The binder covered a largely helical surface on a cytoplasmic protein from the Telluria group. Exposed methionines and other hydrophobic side chains lay among acidic and basic residues, and the C-terminal tail formed one edge of the site.

The target sequence was: MKTEVAQELSNQLSDILGQLDNSVRLVMENCKEEEFHSFREGIGKVMGALVLDVMEPLYATNPEVKPADYA

The starting binder was an antibody Fv: VH: QVQLQESGAEVMKPGASVKISCKATGYYKYLLDIEWVKQRPGHGLEWIGEIYIRWGAAYYNEKFKGKATFTADTSSNTAYMQLSSLTSEDSAVYYCARDVFGITYWGQGTTLTVSS VL: DIELTQSPATLSVTPGDSVSLSCRASQSIGDSLHWYQQKSHESPRLLIKYATELVSGIPSRFSGSGSGTDFTLSINSVETEDFGMYFCQQTYRLPLTFGGGTKLEIK

The two are predicted to dock like this:
């Protein structure tokens, strides 16, 4: 993959992770404990799949675009 | 590499308080929660609660409200659990744990002995 | 609170035997059931997540099945390193709860 494309993907995917994390915080701040727990569990699965199935393979092929604070 | 490092073993007298730490390293920055678990021989594993380090939100098992208090230091990614008004029933191994992308990591455990 | 009942309390087996451990939930928890191994003087180790998903690095002789209220951990051809305690945990609802455990011991 060209580095320019890999960099744009890394930027977009990192933004998506941040927005998923922000959605959990929104539920934490505005909803009952039961709703928070259920939503957090669901989003946790989504974020795990995004990181393991998409972002890790991207960075294995294009390590130069891996964010310094990735892990 | 994800690691959870707990503070060392403690020997305490009844009525005292103790603070156990759990430092997370090599972790992904999102959904950073630390869970606390108590294990006594013959009593299995009991979930005490959890704290979201970045947000400061804490959720307690009702059984441990008034006994355990969670705090955190986001700059060092360290969670703390304070146990108050110690009794012999508080003698146990205390674990911290964290789920990172479907793998649960555990601290090495902190043994607390409360003896008169 | 969601109660998890594990059976049997103890399994005495010879290496090479195949075994099944049961975990029953007091209400439906979907697939939010996880299996841990704990050897003497060690921290728990996650084996199976979400009822059926084998964790990376765990030997393929371990498998999980079930959903809802009835869950099974299976070990095909027990090896000497497999002896120890096995716990189930639910993450469907707070407070999170664990089963009482099954001790797998050498006959």
């Amino acid at each position: 993959m060209k580095t320019e494309v890999a960099q744009e993907l890394s930027n977009q995917l990192s933004d998506i992770l941040g927005q998923l994390d922000n959605s959990v915080r929104l539920v934490m701040e505005n909803c009952k404990e039961e709703e928070f727990h259920s939503f957090r569990e669901g989003i946790g699965k989504v974020m795990g799949a995004l990181v393991l199935d998409v972002m890790e393979p991207l960075y294995a092929t294009n390590p130069e675009v891996k964010p310094a604070d990735y892990a | 590499q994800v690691q959870l490092q707990e503070s060392g073993a403690e020997v305490m007298k009844p009525g005292a308080s103790v603070k156990i730490s759990c430092k997370a390293t090599g972790y992904y920055k999102y959904l950073l929660d630390i869970e606390w678990v108590k294990q006594r021989p013959g009593h299995g594993l009991e979930w005490i609660g959890e704290i979201y380090i970045r947000w400061g939100a804490a959720y307690y098992n009702e059984k441990f409200k008034g006994k355990a208090t969670f705090t955190a230091d986001t700059s060092s990614n360290t969670a703390y659990m304070q146990l108050s008004s110690l009794t012999s029933e508080d003698s146990a191994v205390y674990y911290c744990a964290r789920d990172v992308f479907g793998i649960t990591y555990w601290g090495q455990g902190t043994t607390l002995t409360v003896s008169s | 609170d969601i109660e998890l009942t594990q059976s049997p309390a103890t399994l005495s087996v010879t290496p090479g035997d195949s075994v099944s451990l049961s975990c029953r939930a007091s209400q439906s928890i979907g697939d939010s059931l996880h299996w841990y191994q704990q050897k003497s003087h060690e921290s728990p180790r996650l084996l199976i997540k979400y009822a059926t998903e084998l964790v990376s690095g765990i030997p393929s002789r371990f498998s999980g099945s079930g959903s809802g209220t009835d869950f099974t951990l299976s070990i095909n051809s027990v090896e000497t390193e497999d002896f120890g305690m096995y716990f189930c945990q639910q993450t469907y609802r707070l407070p999170l709860t664990f089963g009482g455990g099954t001790k797998l011991e050498i006959k």

The structures and binding outcomes described here are predictions, with no experimental data behind them. Numbering runs sequentially along each chain. Binder residues carry the prefix VH or VL, and unprefixed residues belong to the target. Each mutant was compared with its parent, the best design up to that point, and only an improvement was carried forward.

The first mutant combined VH Y28H, VH Y30I and VL T91I. VH Tyr28 had rested against Leu17 and Tyr70, and VH Tyr30 against Leu17, Gly18, Asp21 and Met47, while VL Thr91 hydrogen-bonded to His37 and Glu41. Against the parent, this was predicted to be the weaker binder. VH His28 only grazed the target, VH Ile30 lost Gly18, and VL Ile91, lacking a hydroxyl, lost the bond to Glu41. Any of these losses may have contributed.

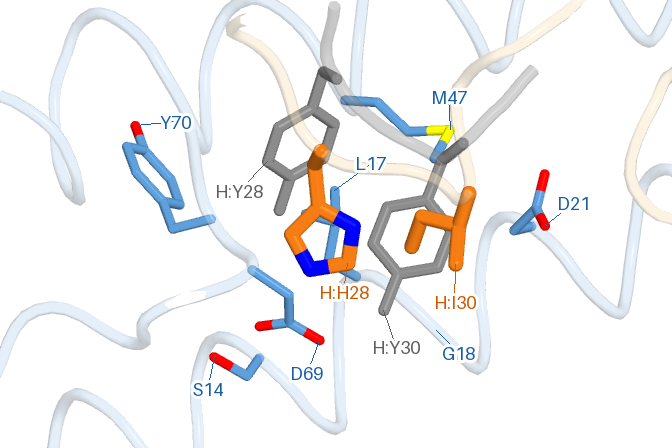
VH Y30I and VH Y28H near Leu17, Met47 and Tyr70, with old side chains gray, new ones orange and target residues blue. These views use one predicted model apiece and draw its polar contacts as dashes; only those that persist from model to model count as bonds in the text.

VH K29G and VL L94I replaced a lysine salt-bridged to Asp69 and a leucine lying against Glu33 and His37. With them, the modelled binder held the target less firmly. VL Ile94 kept both neighbors whereas VH Gly29 made no lasting contact, pointing to the lost ion pair as the likelier cause.

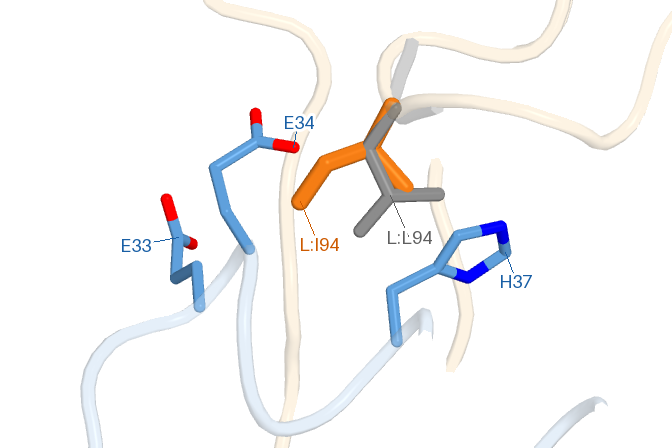
VL L94I beside Glu33 and His37.

VH Y52T and VH R54N altered CDR-H2, where the tyrosine had contacted Phe36 and hydrogen-bonded to Arg40, and the arginine had paired with Asp21. The substitutions greatly weakened predicted binding. VH Thr52 scarcely reached Arg40 and VH Asn54 had no stable partner. A new salt bridge from VH Glu50 to Arg40 apparently could not compensate.

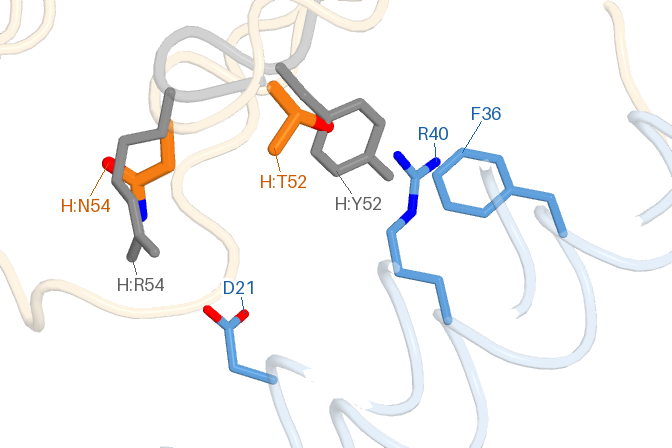
VH Y52T and VH R54N with Asp21, Phe36 and Arg40.

VH Y28S, VH Y52F and VL R93K changed the tyrosine on Leu17 and Tyr70, the tyrosine on Phe36 and Arg40, and an arginine brushing Glu34 and His37. They left the binder about as sticky as before in the prediction. VH Ser28 lost contact, VL Lys93 brushed His37, and VH Phe52 kept its packing without the hydrogen bond. The ring at VH 52 thus seemed to matter more than its hydroxyl.

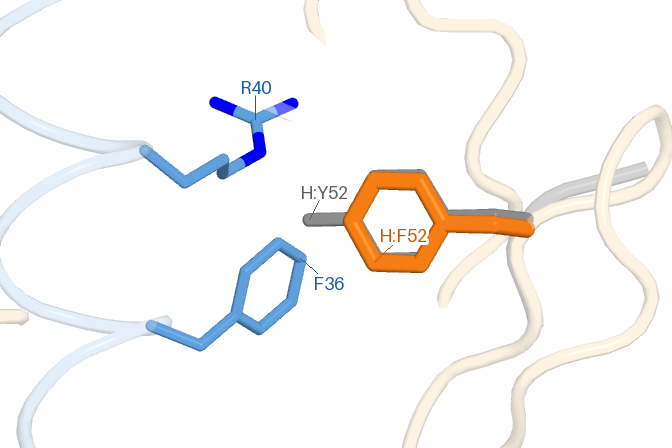
VH Y52F beside Phe36 and Arg40.

VH Y30F, VH R54H and VL L96F replaced the tyrosine over Leu17 and Met47, the arginine paired with Asp21, and a leucine just reaching His37. This mutant was expected to bind more weakly than the parent. VL Phe96 settled against His37, but VL Thr91 lost its bond there, and both new VH residues lost Asp21. Giving up the salt bridge was a plausible cost.

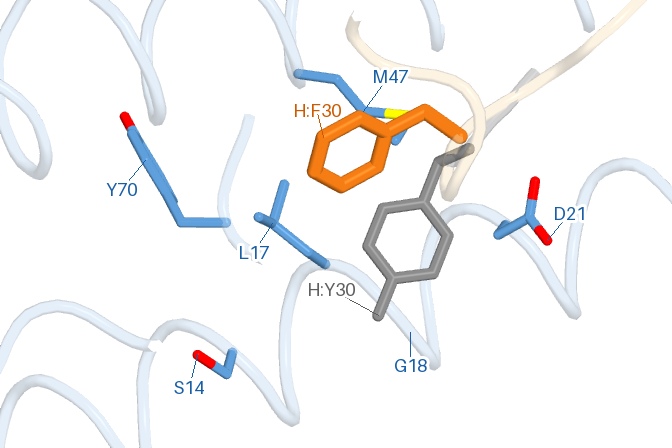
VH Y30F among Leu17, Gly18, Asp21 and Met47.

VH Y52M and VL L96Q exchanged the ring on Phe36 and Arg40 and the leucine near His37. The binder's computed hold loosened. VH Met52 still met both partners, without a hydrogen bond, and VL Gln96 made no lasting contact. A flexible chain may have been a poor substitute for a flat ring, although the two changes were not separated.

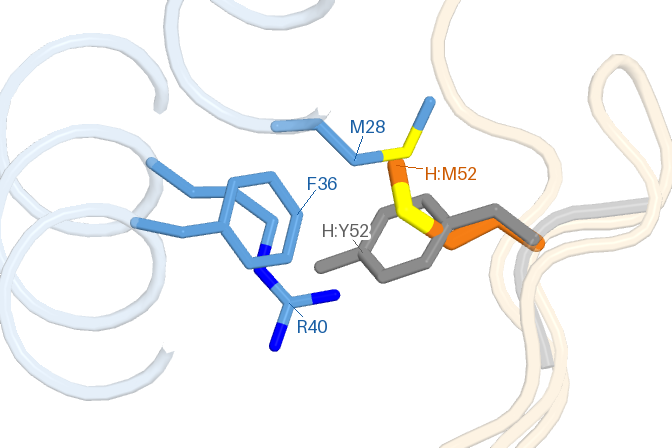
VH Y52M with Met28, Phe36 and Arg40.

VH Y30S and VL Y50W replaced two tyrosines, the first covering Leu17, Gly18, Asp21 and Met47, the second bonded to Glu41 and lying along Lys45. Together they had essentially no effect on predicted binding. VH Ser30 only skimmed its patch, and VL Trp50 kept Lys45 alone. The contacts did not explain why these losses were tolerated.

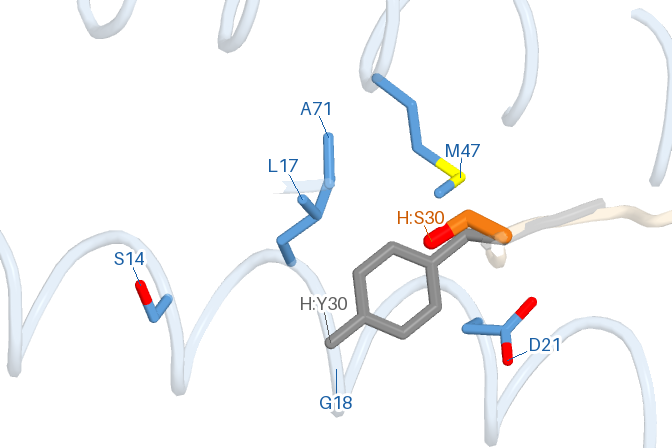
VH Y30S near Leu17, Asp21 and Met47.

VH Y52P, VH F101I and VL Y50N replaced rings that had lain, respectively, on Phe36 and Arg40, on Gly48 and Val51, and on Lys45. They rendered the modelled binder far less sticky, and it could not be placed reliably on the target. Removing three aromatic surfaces probably cost too much packing, and proline may also have distorted CDR-H2.

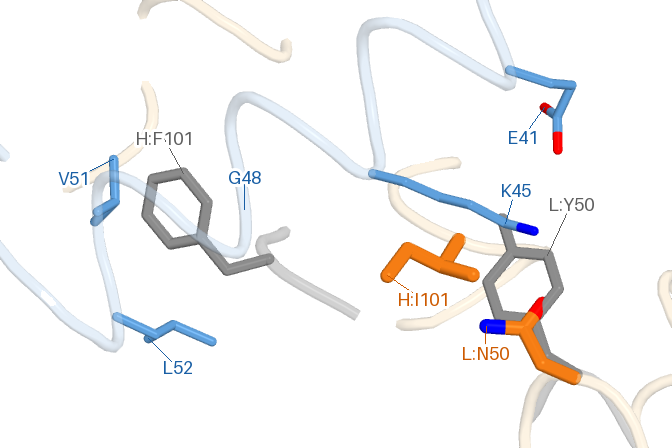
VH F101I and VL Y50N, overlaid on the parent's pose, near Glu41, Lys45, Gly48 and Val51.

VH Y30G, VL Y50F and VL L96V changed the tyrosine over Leu17 and Met47, the tyrosine bonded to Glu41, and the leucine near His37. The mutant was predicted to be a weaker binder than its parent. VH Gly30 kept only faint contacts, VL Val96 kept none, and VL Phe50 lay against Glu41 and Lys45. VH Lys29 also lost its salt bridge, suggesting that glycine had loosened CDR-H1.

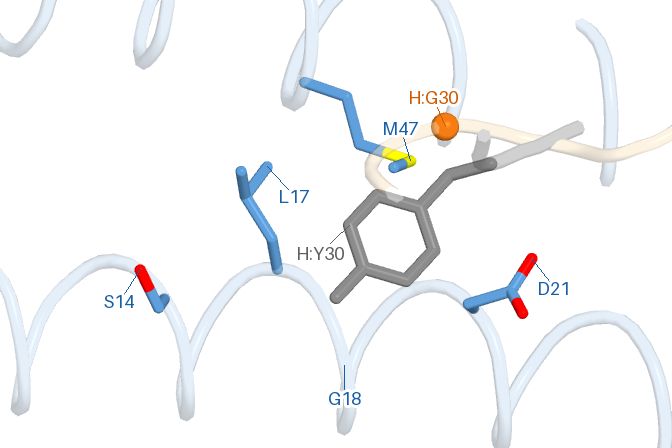
VH Y30G beside Leu17, Asp21 and Met47.

VH Y30N, VH Y59R and VL Y92D replaced that same CDR-H1 tyrosine, another on Glu33 and Phe36, and a third grazing His37. With them, the binder was computed to hold far less firmly. VH Arg59 gained a salt bridge to Glu33, but VH Asn30 retained only Leu17, and VH Leu31 lost Val24 and its backbone bond to Asp21. Disruption of CDR-H1 may have outweighed the new ion pair.

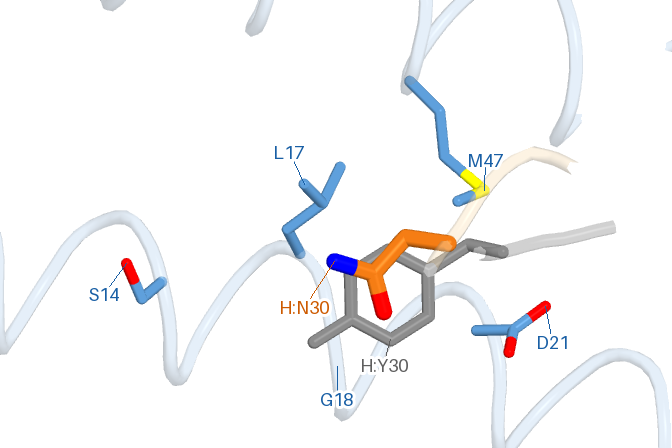
VH Y30N with Leu17, Asp21 and Met47.

VH K29D, VH R54K and VH W55K changed the salt-bridge partners of Asp69 and Asp21, along with a tryptophan spanning Asp21, Val24, Arg25 and Met28. Predicted binding weakened sharply. Both bridges disappeared, and VH Lys55, although it reached Met28 and paired with Glu29, brought positive charge close to Arg25. Lost packing and mismatched charges probably acted together.

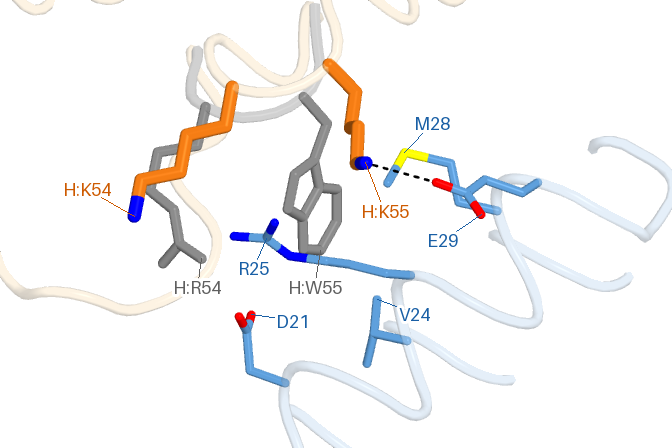
VH W55K and VH R54K near Asp21, Arg25, Met28 and Glu29.

VH Y27W and VH L31I replaced a tyrosine that just reached Ala71 and a leucine seated on Val24 and Met47. They made the binder stickier in the prediction, and this mutant became the parent. VH Trp27 spread across Val51, Tyr70 and Ala71, while VH Ile31 kept Val24 and the backbone bond to Asp21. The larger ring seemed the likelier source of the gain, though it was not tested alone.

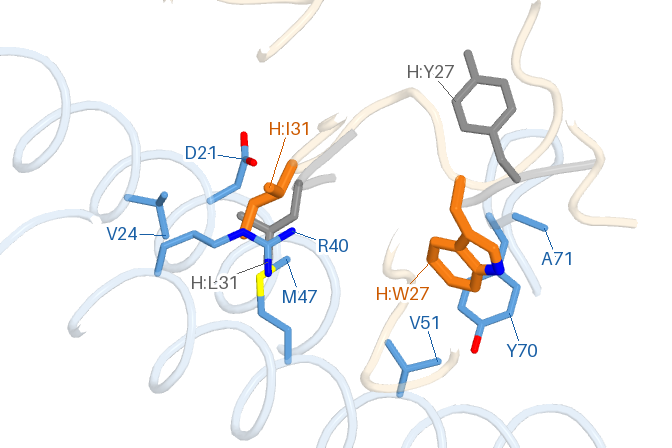
VH L31I and VH Y27W with Val24, Met47, Val51, Tyr70 and Ala71.

VH D99R, VH G102T and VL R93E changed an aspartate paired with Arg40, a glycine without a stable contact, and an arginine brushing His37. This was predicted to be the stronger binder, and all three substitutions were kept. VH Arg99 paired with Glu41 despite lying near Arg40, VH Thr102 met Lys45, and VL Glu93 stayed peripheral. The new CDR-H3 contacts plausibly outweighed the repulsion.

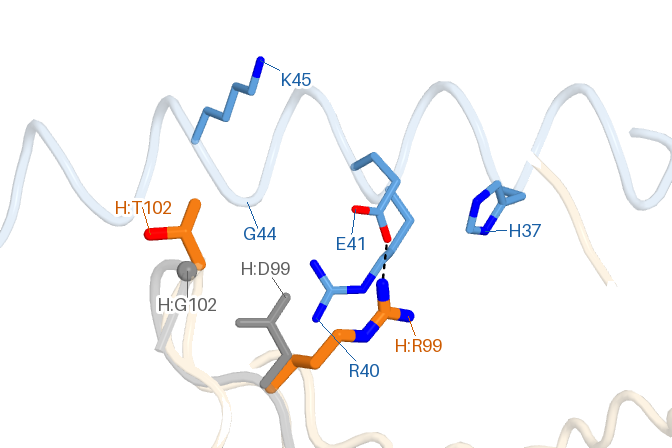
VH D99R and VH G102T beside Arg40, Glu41 and Lys45.

VH G26R, VH W55L and VH Y59A replaced a glycine near Ala71, the tryptophan on Val24, Arg25 and Met28, and the tyrosine on Glu33 and Phe36. The modelled binder held much less firmly, and its pose shifted. VH Arg26 reached Tyr70 but approached Lys66, VH Leu55 kept only Met28, and VH Ala59 lost contact. The smaller side chains probably left CDR-H2 poorly supported.

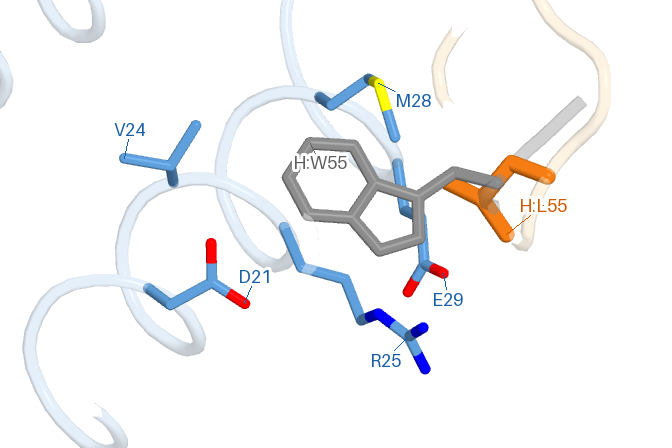
VH W55L near Val24, Arg25 and Met28.

VH Y28L, VH I31L and VH A57G changed a tyrosine by now out of steady contact, the isoleucine then on Val24 and Met47, and an alanine on Met28. They improved predicted binding, giving a new parent. VH Leu28 had no stable partner, and the restored VH Leu31 kept the same contacts. VH Gly57 only grazed Met28, but VH Tyr52 and VH Tyr59 closed onto it, perhaps because losing a methyl group made room.

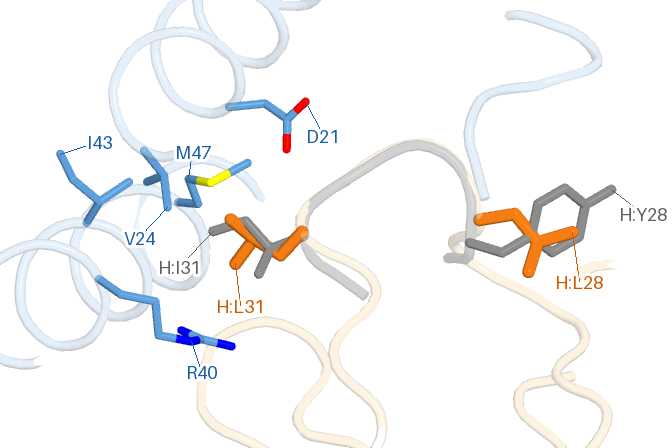
VH I31L and VH Y28L, shown with Asp21, Val24 and Met47.

VL D31R and VL L94F replaced the aspartate paired with Lys45 and the leucine against Glu33 and His37. They left the binder far less sticky by computation, with no dependable bound arrangement. Arginine may have repelled Lys45, and phenylalanine may have crowded the helix.

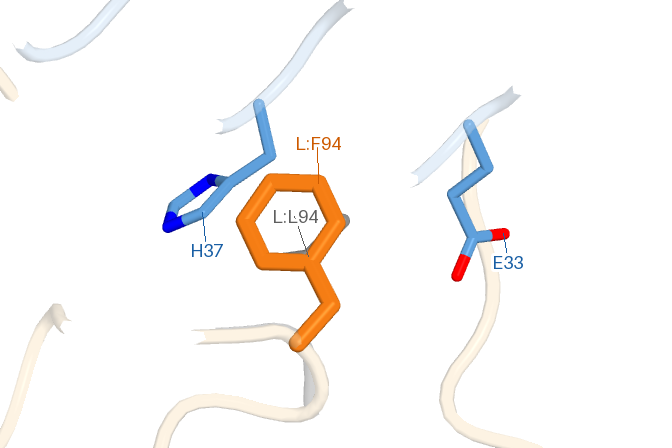
VL L94F, overlaid on the parent's pose, beside Glu33 and His37.

VH L31K, VH W55S and VH Y59E changed the leucine on Val24 and Met47 and two of the rings around Met28. Relative to the parent, the mutant was expected to bind far more weakly. Its position was too uncertain to assign contacts, but polar and charged groups presumably suited this hydrophobic patch poorly.

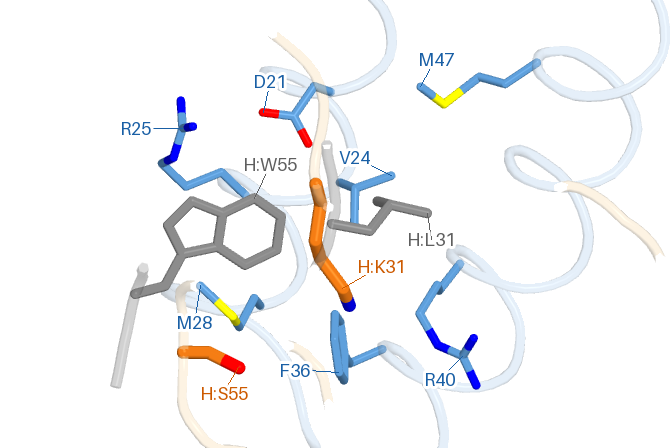
VH W55S and VH L31K with Asp21, Val24, Met28 and Met47.

VH W27E and VH Y52A replaced the tryptophan across Val51, Tyr70 and Ala71 and the tyrosine on Met28, Phe36 and Arg40. The predicted hold was far weaker, and no reliable pose emerged. Stripping aromatic cover from two separate patches was the likely reason.

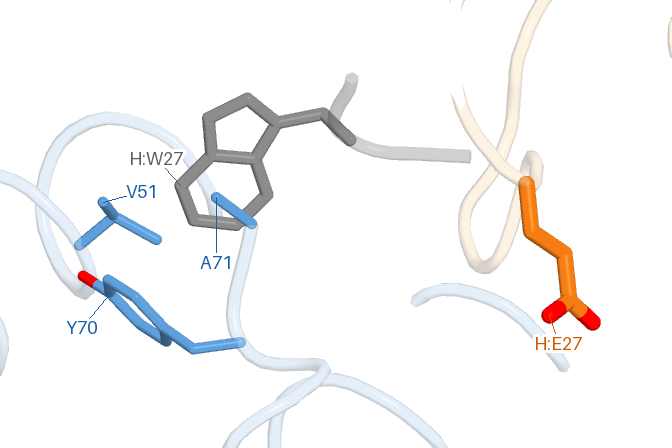
VH W27E, overlaid on the parent's pose, near Val51, Tyr70 and Ala71.

The best design carried VH Y27W, VH Y28L, VH A57G, VH D99R, VH G102T and VL R93E. Its interface was modelled with confidence, and it was predicted to bind far better than the starting Fv.

Its sequence was: VH: QVQLQESGAEVMKPGASVKISCKATGWLKYLLDIEWVKQRPGHGLEWIGEIYIRWGGAYYNEKFKGKATFTADTSSNTAYMQLSSLTSEDSAVYYCARRVFTITYWGQGTTLTVSS VL: DIELTQSPATLSVTPGDSVSLSCRASQSIGDSLHWYQQKSHESPRLLIKYATELVSGIPSRFSGSGSGTDFTLSINSVETEDFGMYFCQQTYELPLTFGGGTKLEIK

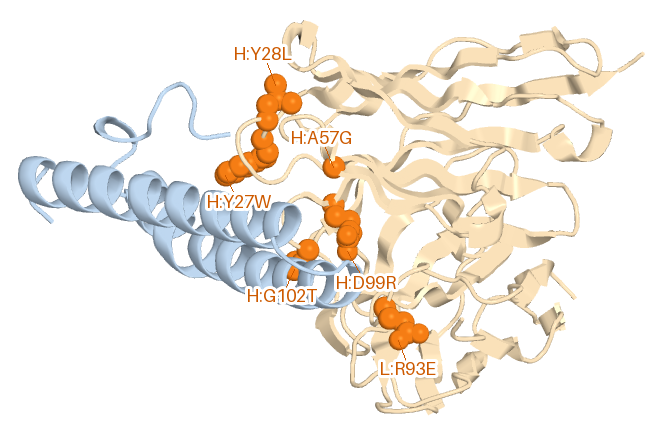
The final complex, with the target pale blue, the binder pale orange and side chains that differ from the start as orange spheres.

Overall, the predictions favored broad aromatic cover: VH Trp27 on Val51 and the tail, VH Trp55 and VH Tyr59 around Met28, tyrosine or phenylalanine at VH 52 against Phe36 and Arg40, and VH Phe101 over Gly48. Aliphatic side chains suited VH 31, on Val24 and Met47, and VL 94, on His37. Glycine at VH 57 and threonine at VH 102 accompanied gains. VH 28 was permissive, whereas tyrosine remained the safest choice at VH 30, although serine was tolerated in one combination.

The favored designs also matched the target's charges, with VH Lys29 on Asp69, VH Asp33 on Arg40, VH Arg54 on Asp21, VH Arg99 on Glu41 and VL Asp31 on Lys45. Because substitutions came in groups, each preference remained an inference. The changes the predictions most consistently disfavored were breaking these ion pairs and trading the CDR-H2 rings for small, flexible or charged side chains, even where a new salt bridge formed in return.